# Mutational analysis of a nanobody against an archaeal acylphosphatase

A methionine, the first residue of the target chain, lay between a strongly acidic helix and the edge of a sheet at the site studied here. The target was an acylphosphatase from Archaeoglobales, possibly a single domain of it, and the binder was a 113-residue nanobody. All structures and effects below came from computational prediction, and none was confirmed by experiment.

Target sequence: MRVEVYVEGVVQGVGFRYFTQRIAKEIGIKGFVKNLADGRVYIVADGDEEQLDKFLSYIKKGSRSSIVRRVEVREIEESEKFENFNIRF

Starting nanobody: DVQLQASGGGSVQAGGSLRLSCVASQNIFNFNTLGWYRQVPGSQRERVALIQPSYIIYAGSVEGRFTISRDNAKNSIYLQMNNLKPEDSAVYYCRAANGNDYWGQGTQVTVSS

Computed backbone of the complex, before any changes:
């Protein structure tokens, strides 16, 4: 299952993408995370239902320096194969 | 030992609405995963909407039109379907899971143009 995730809050410039990558690698989530021009963080995450639930529980808590106000999740089609979880710029 | 009974399907014109219901034989509070899926003959069953502890997701094709919900007191899972399109025509199956998967028998939705 692949989802796209939009994270709103104080989530740029606070180590949130690094936090996201670490959690994804620990759980086994593939995909990427990037900052958006509007101040949101965008995540594509590929995993099973349990992996994604655990991953998103961490994303909602956020990193120590971040404030996560809103998380939107949408399922998307698998068009790109991911073998790791990368930070994209 | 968990039984799910789906209902609420029917025939409707494009742009119409339907509300699907799924009643469980046991307390749905005990399930981590609740969902609605649909299948057109000859195709794989596809995920329409899913409730997990940390998130609710929708298929991109139904986002903004469909709403999944639960009522623990009635042991029921619902799918409110608005602005229905012919492409939404399928058999709709409810799902509950907690390490084992349980499926409803399906309810037919037919949307005519």
């Amino acid at each position: 299952m692949r989802v796209e995730v939009y994270v709103e809050g104080v989530v740029q410039g606070v180590g949130f993408r690094y936090f996201t990558q670490r959690i994804a690698k620990e759980i086994g989530i593939k995909g990427f995370v990037k900052n958006l021009a509007d101040g949101r963080v965008y995540i594509v995450a590929d995993g099973d239902e349990e992996q994604l639930d655990k991953f998103l529980s961490y994303i909602k808590k956020g990193s120590r320096s971040s404030i996560v106000r809103r998380v939107e999740v949408r399922e998307i089609e698998e068009s790109e194969k991911f073998e790791n979880f990368n930070i994209r710029f | 030992d968990v039984q799910l009974q789906a209902s609420g399907g029917g025939s409707v014109q494009a742009g119409g609405s339907l509300r699907l219901s799924c009643v469980a034989s046991q307390n749905i509070f005990n399930f981590n995963t609740l969902g609605w899926y649909r299948q057109v003959p000859g195709s794989q069953r596809e995920r329409v909407a899913l409730i997990q502890p940390s998130y609710i997701i929708y298929a991109g094709s139904v986002e903004g039109r469909f709403t999944i919900s639960r009522d623990n007191a009635k042991n029921s899972i619902y799918l409110q379907m608005n602005n229905l399109k012919p492409e939404d025509s399928a058999v709709y199956y409810c799902r509950a899971a907690n390490g084992n998967d349980y499926w409803g028998q399906g309810t037919q939705v037919t949307v005519s143009s």

Residues were numbered sequentially along each chain, without an antibody numbering scheme. The target's helix presented E49, E50, L52, D53, L56, S57 and K60, and its strands presented M1, V3, V73, R74 and E75. The nanobody met this surface mainly through CDR2, with further contacts from CDR3 and the framework. Each mutant was made from the current lead, the best design up to that point, and compared with it.

## 1. Position 52

Mutation of Q to A at position 52, in CDR2, had a large positive predicted effect. The glutamine had hydrogen-bonded to the backbone of target E49, whereas the alanine only grazed target D53. Binder Y55 took up a hydrogen bond to the E49 backbone, and framework E63 stopped packing against target R74. The smaller residue may have let the loop settle more comfortably against the helix. This mutant became the current lead.

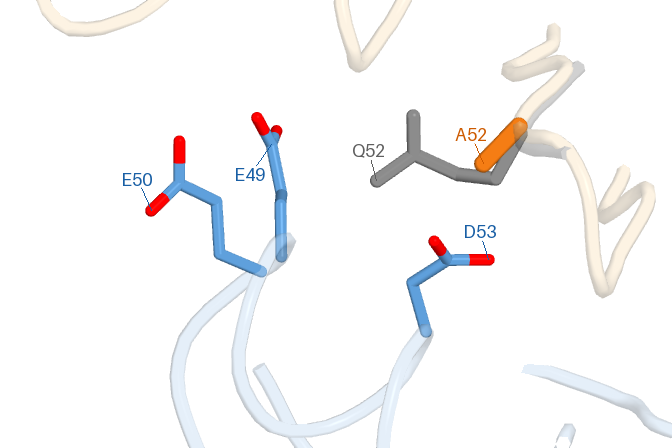
Q to A at position 52 near target E49, E50 and D53, with the old side chain gray, the new one orange and target residues blue. Each close-up shows one of several predicted models, with close polar atoms joined by dashes; the description keeps to bonds found in a majority of the models.

## 2. Positions 33 and 57

Together, T to N at position 33 (CDR1) and I to K at position 57 (CDR2) were predicted to be severely damaging, and the complex could not be modelled reliably. T33 had only brushed target E49, but I57 had packed against target M1, V73 and E75. A charged lysine plausibly suited that partly nonpolar patch poorly, although neither mutation was tested alone.

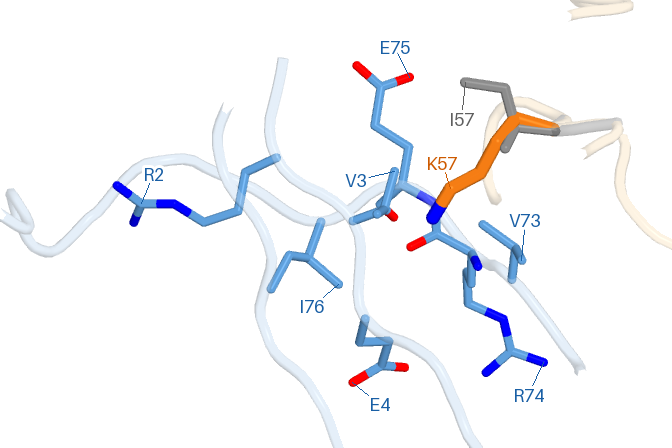
I to K at position 57, laid onto the lead's pose, near target V3, V73, R74 and E75.

## 3. Positions 56, 95 and 99

The calculation strongly disfavored a mutant combining I to P at position 56 (CDR2) with R to L at position 95 and G to E at position 99 (both CDR3). No dependable binding arrangement emerged. I56 and G99 had made marginal contact with target V73 and E50, respectively, while R95 had formed a salt bridge with target E49. Losing that bridge, adding an acid near an acidic helix and constraining the backbone with proline could each have contributed.

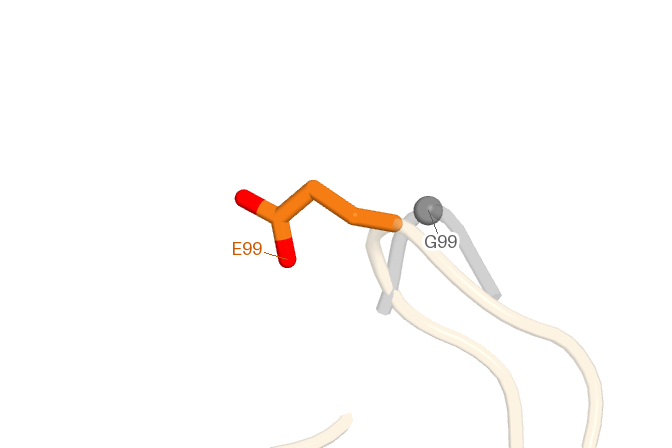
G to E at position 99, laid onto the lead's pose, with no target residue close enough to be drawn.

## 4. Position 55

Y to D at position 55, in CDR2, came out far behind in the prediction and left the docking uncertain. Besides its hydrogen bond to the E49 backbone, the tyrosine had packed against target M1, L52, D53, L56 and V73, spanning helix and sheet. Aspartate was probably too short to fill this largely hydrophobic hollow, and would have placed a negative charge beside D53.

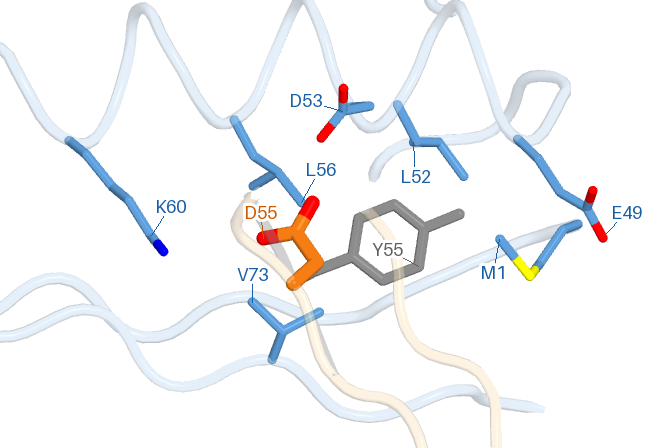
Y to D at position 55, laid onto the lead's pose, among target M1, L52, D53, L56 and V73.

## 5. Positions 33, 54 and 57

T to I at position 33, S to E at position 54 and I to L at position 57 were predicted to be tolerated as a set, and the current lead was retained. I33 packed against target E49 and E50, and L57 against target M1, V3, V73 and R74. In CDR2, E54 kept the backbone hydrogen bonds to target D53 and K60 and added a salt bridge to K60, but lost the serine's other bonds to D53 and its packing on target L56. Gains and losses may have cancelled.

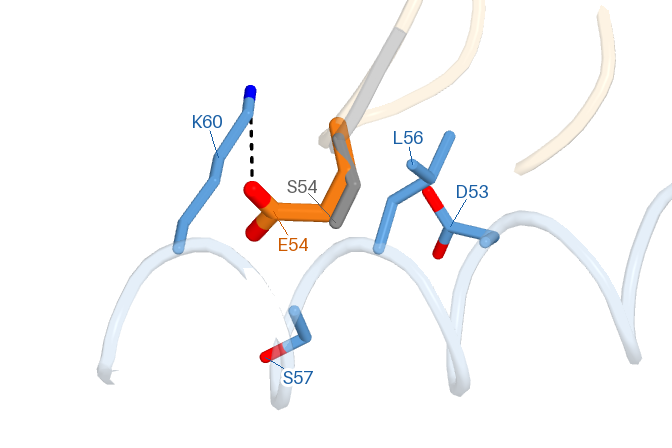
S to E at position 54 beside target D53, L56, S57 and K60.

## 6. Positions 32, 53 and 99

Combining N to D at position 32 (CDR1), P to E at position 53 (CDR2) and G to A at position 99 was predicted to impair binding greatly, with no trustworthy complex obtained. N32 and G99 had lain at the fringe of target E50, and binder P53 had rested on target D53. The new carboxylates would have faced acidic residues, making repulsion a reasonable explanation, though the individual effects were not resolved.

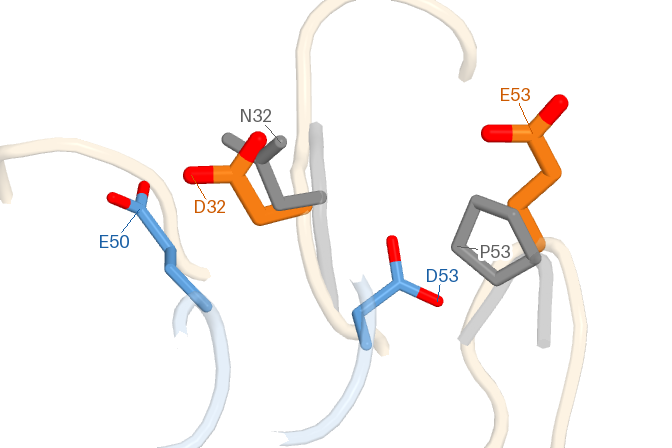
P to E at position 53 and N to D at position 32, laid onto the lead's pose, near target E50 and D53.

## 7. Positions 50, 53 and 55

The predicted effect was strongly negative for L to R at position 50, P to H at position 53 and Y to I at position 55, all in CDR2. The nanobody could no longer be placed with confidence. L50 had packed against target M1 and E49, P53 against target D53, and Y55 across the hydrophobic hollow. Reshaping all of these at once probably spoiled the loop's fit, but no single mutation could be blamed.

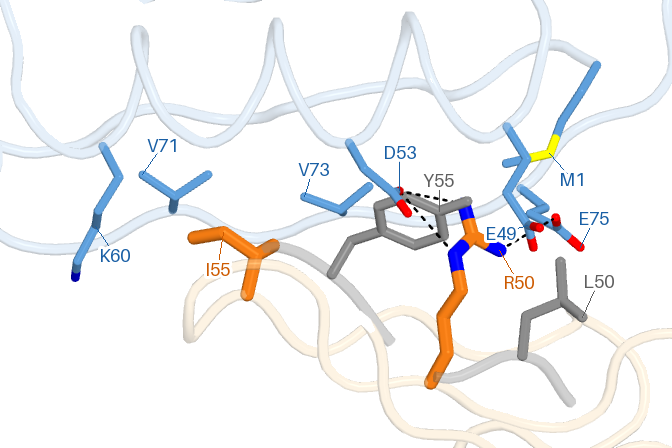
Y to I at position 55 and L to R at position 50, with target M1, E49, D53 and V73.

## 8. Positions 52 and 57

A mutant carrying A to L at position 52 and I to Y at position 57 fell well behind in the prediction, and its placement was unreliable. Both mutations added bulk, one where A52 just reached target D53 and the other where I57 lay against target M1, V73 and E75. Crowding at either site was a possible cause, consistent with the earlier benefit of shortening residue 52.

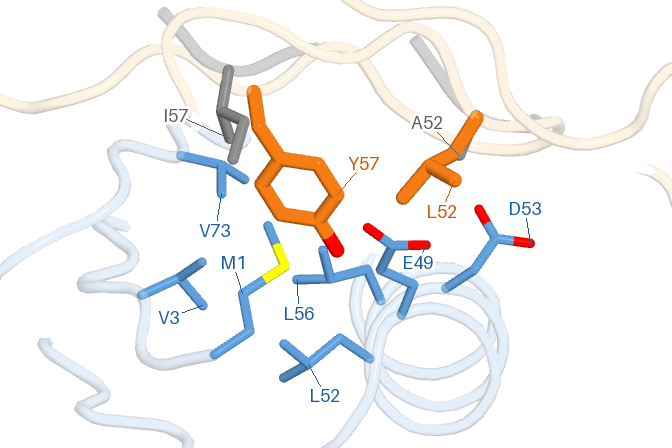
I to Y at position 57 and A to L at position 52, with target M1, V3, E49, D53 and V73.

## 9. Position 95

R to L at position 95, made on its own, was predicted to be highly damaging and gave no convincing complex. Leucine could not replace the arginine's salt bridge to target E49, which suggested that this charge pair helped anchor the nanobody on the acidic helix. The mutation alone would thus have been enough to account for the result of mutant 3.

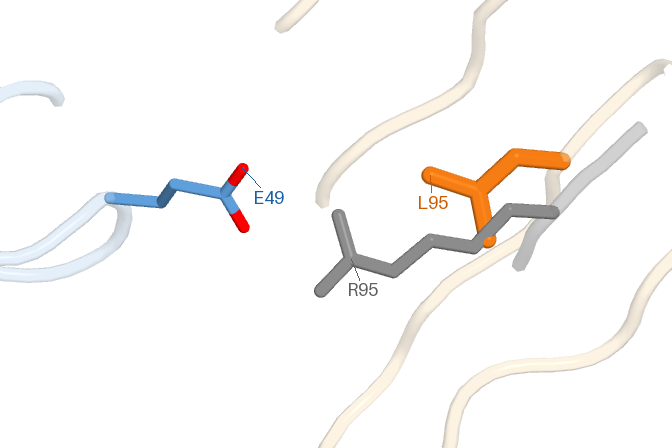
R to L at position 95 opposite target E49.

## 10. Position 33

T to H at position 33 was heavily disfavored by the calculation. The histidine packed against target E49 and hydrogen-bonded to target D53, making more contact than the threonine had. However, binder L50 lost its packing on target M1 and E49, and binder S54 lost its backbone hydrogen bond to D53. The ring appeared to gain its contacts by displacing CDR2.

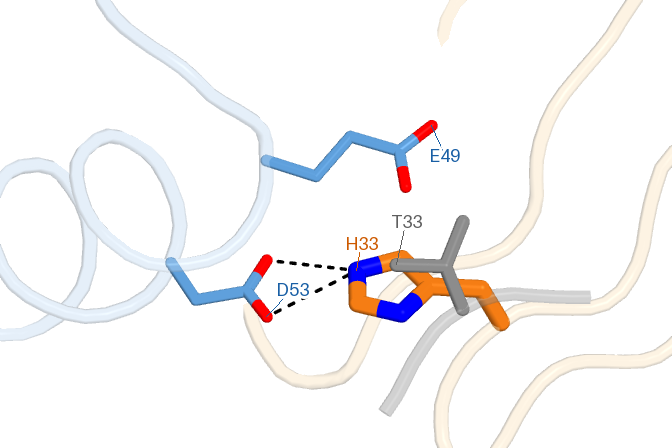
T to H at position 33 beside target E49 and D53.

## 11. Positions 54, 55 and 98

S to A at position 54, Y to F at position 55 and N to S at position 98 (CDR3) came out about level in the prediction and were not kept. A54 preserved the backbone hydrogen bonds to target D53 and K60. F55 still packed against target M1, L52, D53 and L56, but lost V73 and the bond to E49. Binder L50 lost contact with M1, and residue 98 its faint contact with target E50. The hydroxyls at 54 and 55 therefore seemed dispensable.

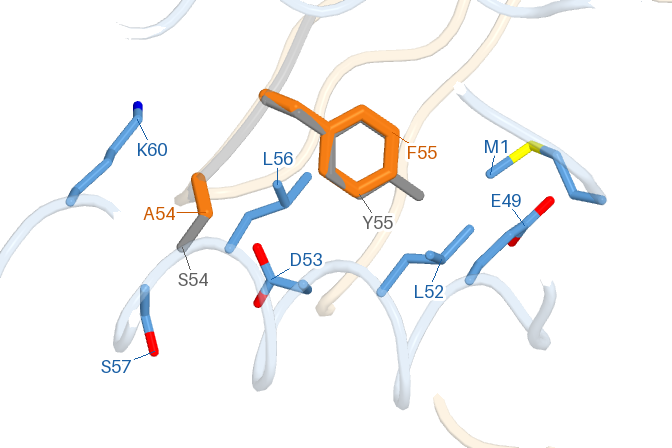
Y to F at position 55 and S to A at position 54, with target M1, L52, D53, L56, S57 and K60.

## 12. Positions 33 and 54

Pairing T to I at position 33 with S to N at position 54 was predicted to be advantageous, and this mutant became the current lead. I33 packed against target E49 and E50. N54 kept the backbone bonds to target D53 and K60, a side-chain bond to D53 and packing on D53, L56 and S57, though it gave up the serine's bond to the D53 backbone. Added packing may explain the gain, but I33 had also appeared in the neutral mutant 5, so the credit belonged to the pair.

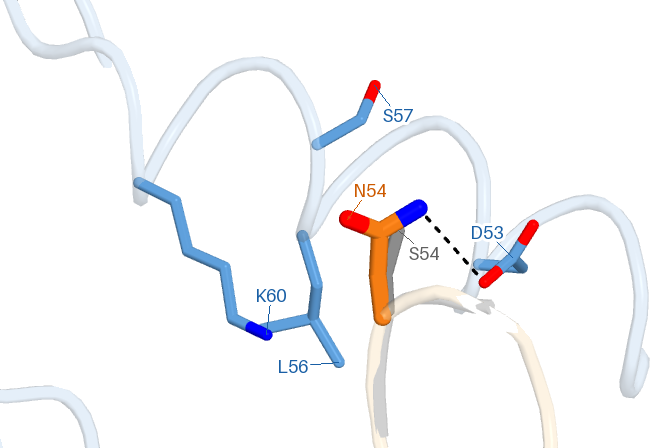
S to N at position 54 against target D53, L56, S57 and K60.

## 13. Positions 29 and 55

The predicted effect of F to S at position 29 (CDR1) with Y to F at position 55 was negligible, leaving the current lead in place. Residue 29 made no consistent contact with the target in either form. F55 lost the hydrogen bond to the E49 backbone but retained all of the tyrosine's packing, while binder L50 again lost target M1. The ring seemed to matter more than its hydroxyl.

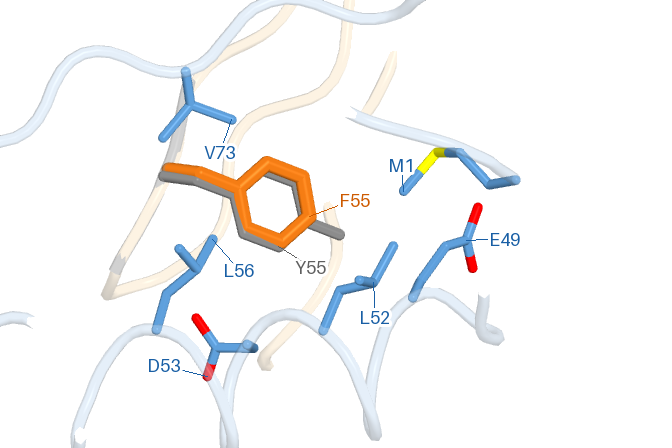
Y to F at position 55 among target M1, E49, L52, D53, L56 and V73.

## 14. Position 57

I to V at position 57 was predicted to be tolerated, without a gain that would justify keeping it. In the current lead, the isoleucine had packed against target M1 and E75, whereas valine packed against R74 and E75. A slightly smaller branched side chain apparently traded one contact for a comparable one.

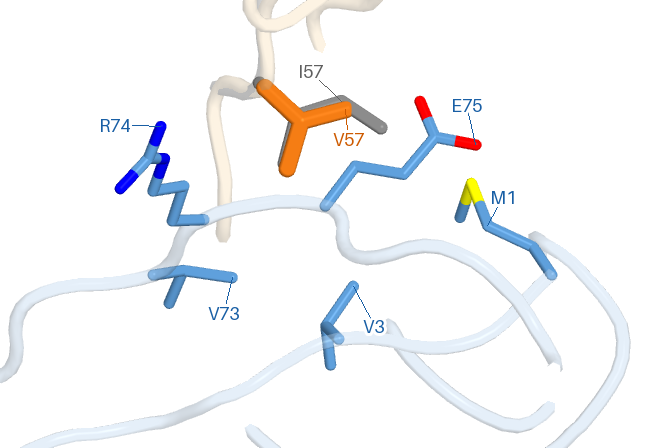
I to V at position 57 near target M1, V3, V73, R74 and E75.

## 15. Positions 57 and 95

I to N at position 57 together with R to G at position 95 was predicted to impair binding severely, and no credible arrangement was found. Glycine removed the salt bridge to target E49, and asparagine put a polar group where isoleucine had met target M1 and E75. Given mutant 9, loss of the arginine was probably sufficient, so little could be concluded about N57.

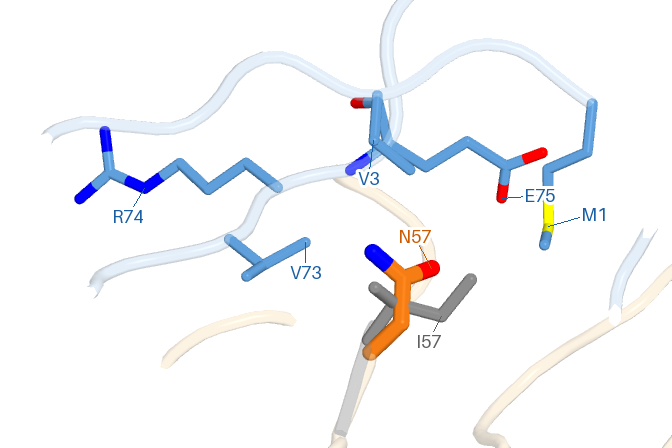
I to N at position 57, laid onto the lead's pose, near target M1, V73, R74 and E75.

## 16. Positions 34, 55 and 57

With L to G at position 34 (CDR1), Y to F at position 55 and I to V at position 57, the mutant came out ahead in the prediction and became the current lead. F55 kept the ring's packing without the hydrogen bond, V57 packed against target M1, R74 and E75, and binder L50 lost M1. Residue 34 had no persistent target contact before or after. These contacts did not clearly explain the gain. F55 and V57 had appeared in neutral mutants, but G34 was never tested alone, so its role remained uncertain.

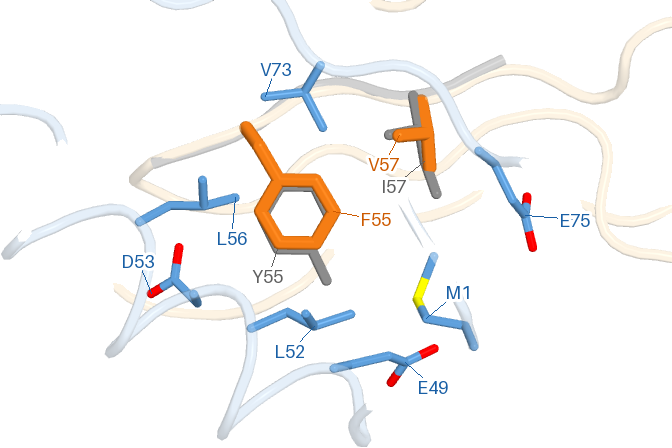
Y to F at position 55 and I to V at position 57, with target M1, L52, D53, L56, V73 and E75.

## 17. Position 57

V to P at position 57 had a large negative predicted effect. Proline retained contact with target M1 but lost R74 and E75, and a new hydrogen bond from binder N54 to the backbone of target D53 did not compensate. The constrained ring probably could not lie along the target strand as the branched side chains had.

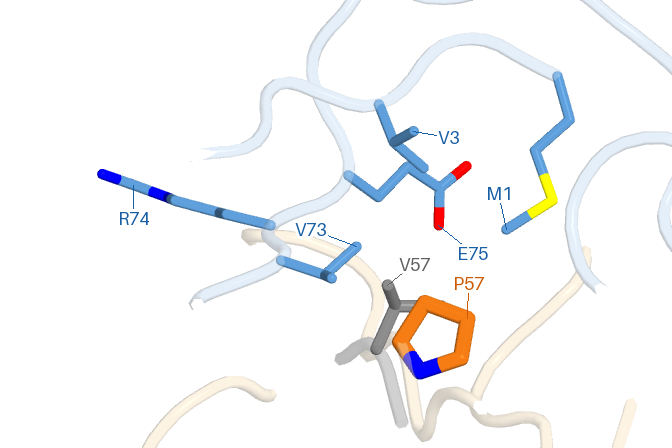
V to P at position 57 near target M1, V73, R74 and E75.

## The final design and the preferences of the site

Mutant 16 was the best design overall, with a confidently modelled interface and predicted binding far better than that of the starting nanobody. It carried I33, G34, A52, N54, F55 and V57.

Final sequence: DVQLQASGGGSVQAGGSLRLSCVASQNIFNFNIGGWYRQVPGSQRERVALIAPNFIVYAGSVEGRFTISRDNAKNSIYLQMNNLKPEDSAVYYCRAANGNDYWGQGTQVTVSS

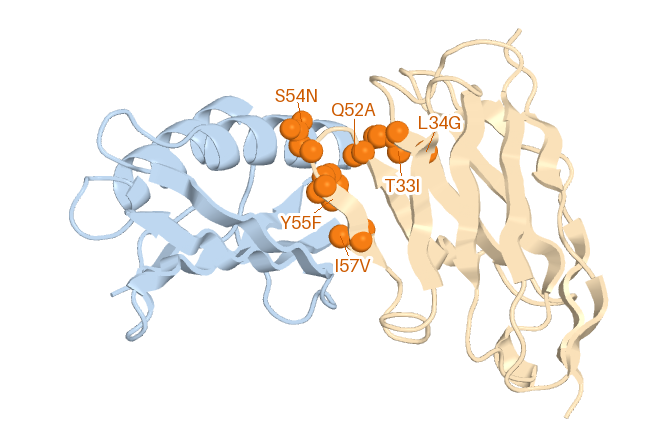
The final complex, with the target pale blue, the binder pale orange and side chains that differ from the start as orange spheres.

The predictions favored an aromatic ring at binder position 55, either Y or F, in the hollow formed by target M1, L52, D53, L56 and V73, and arginine at position 95 opposite target E49. Position 57 suited a branched aliphatic residue against target M1 and the strand from V73 to E75. Alanine was preferred to glutamine at position 52. Position 54 accepted several side chains, each preserving the backbone hydrogen bonds to target D53 and K60, and N54 was favored in combination with I33. The framework salt bridges, from R47 to target E75 and from E63 to target R74, persisted but were never tested by mutation.

The calculations argued most clearly against aspartate at 55, loss of the arginine at 95, histidine at 33 and proline at 57. On weaker evidence from combined mutations, they also disfavored new acids facing target E50 and D53, and added bulk at positions 52 and 57.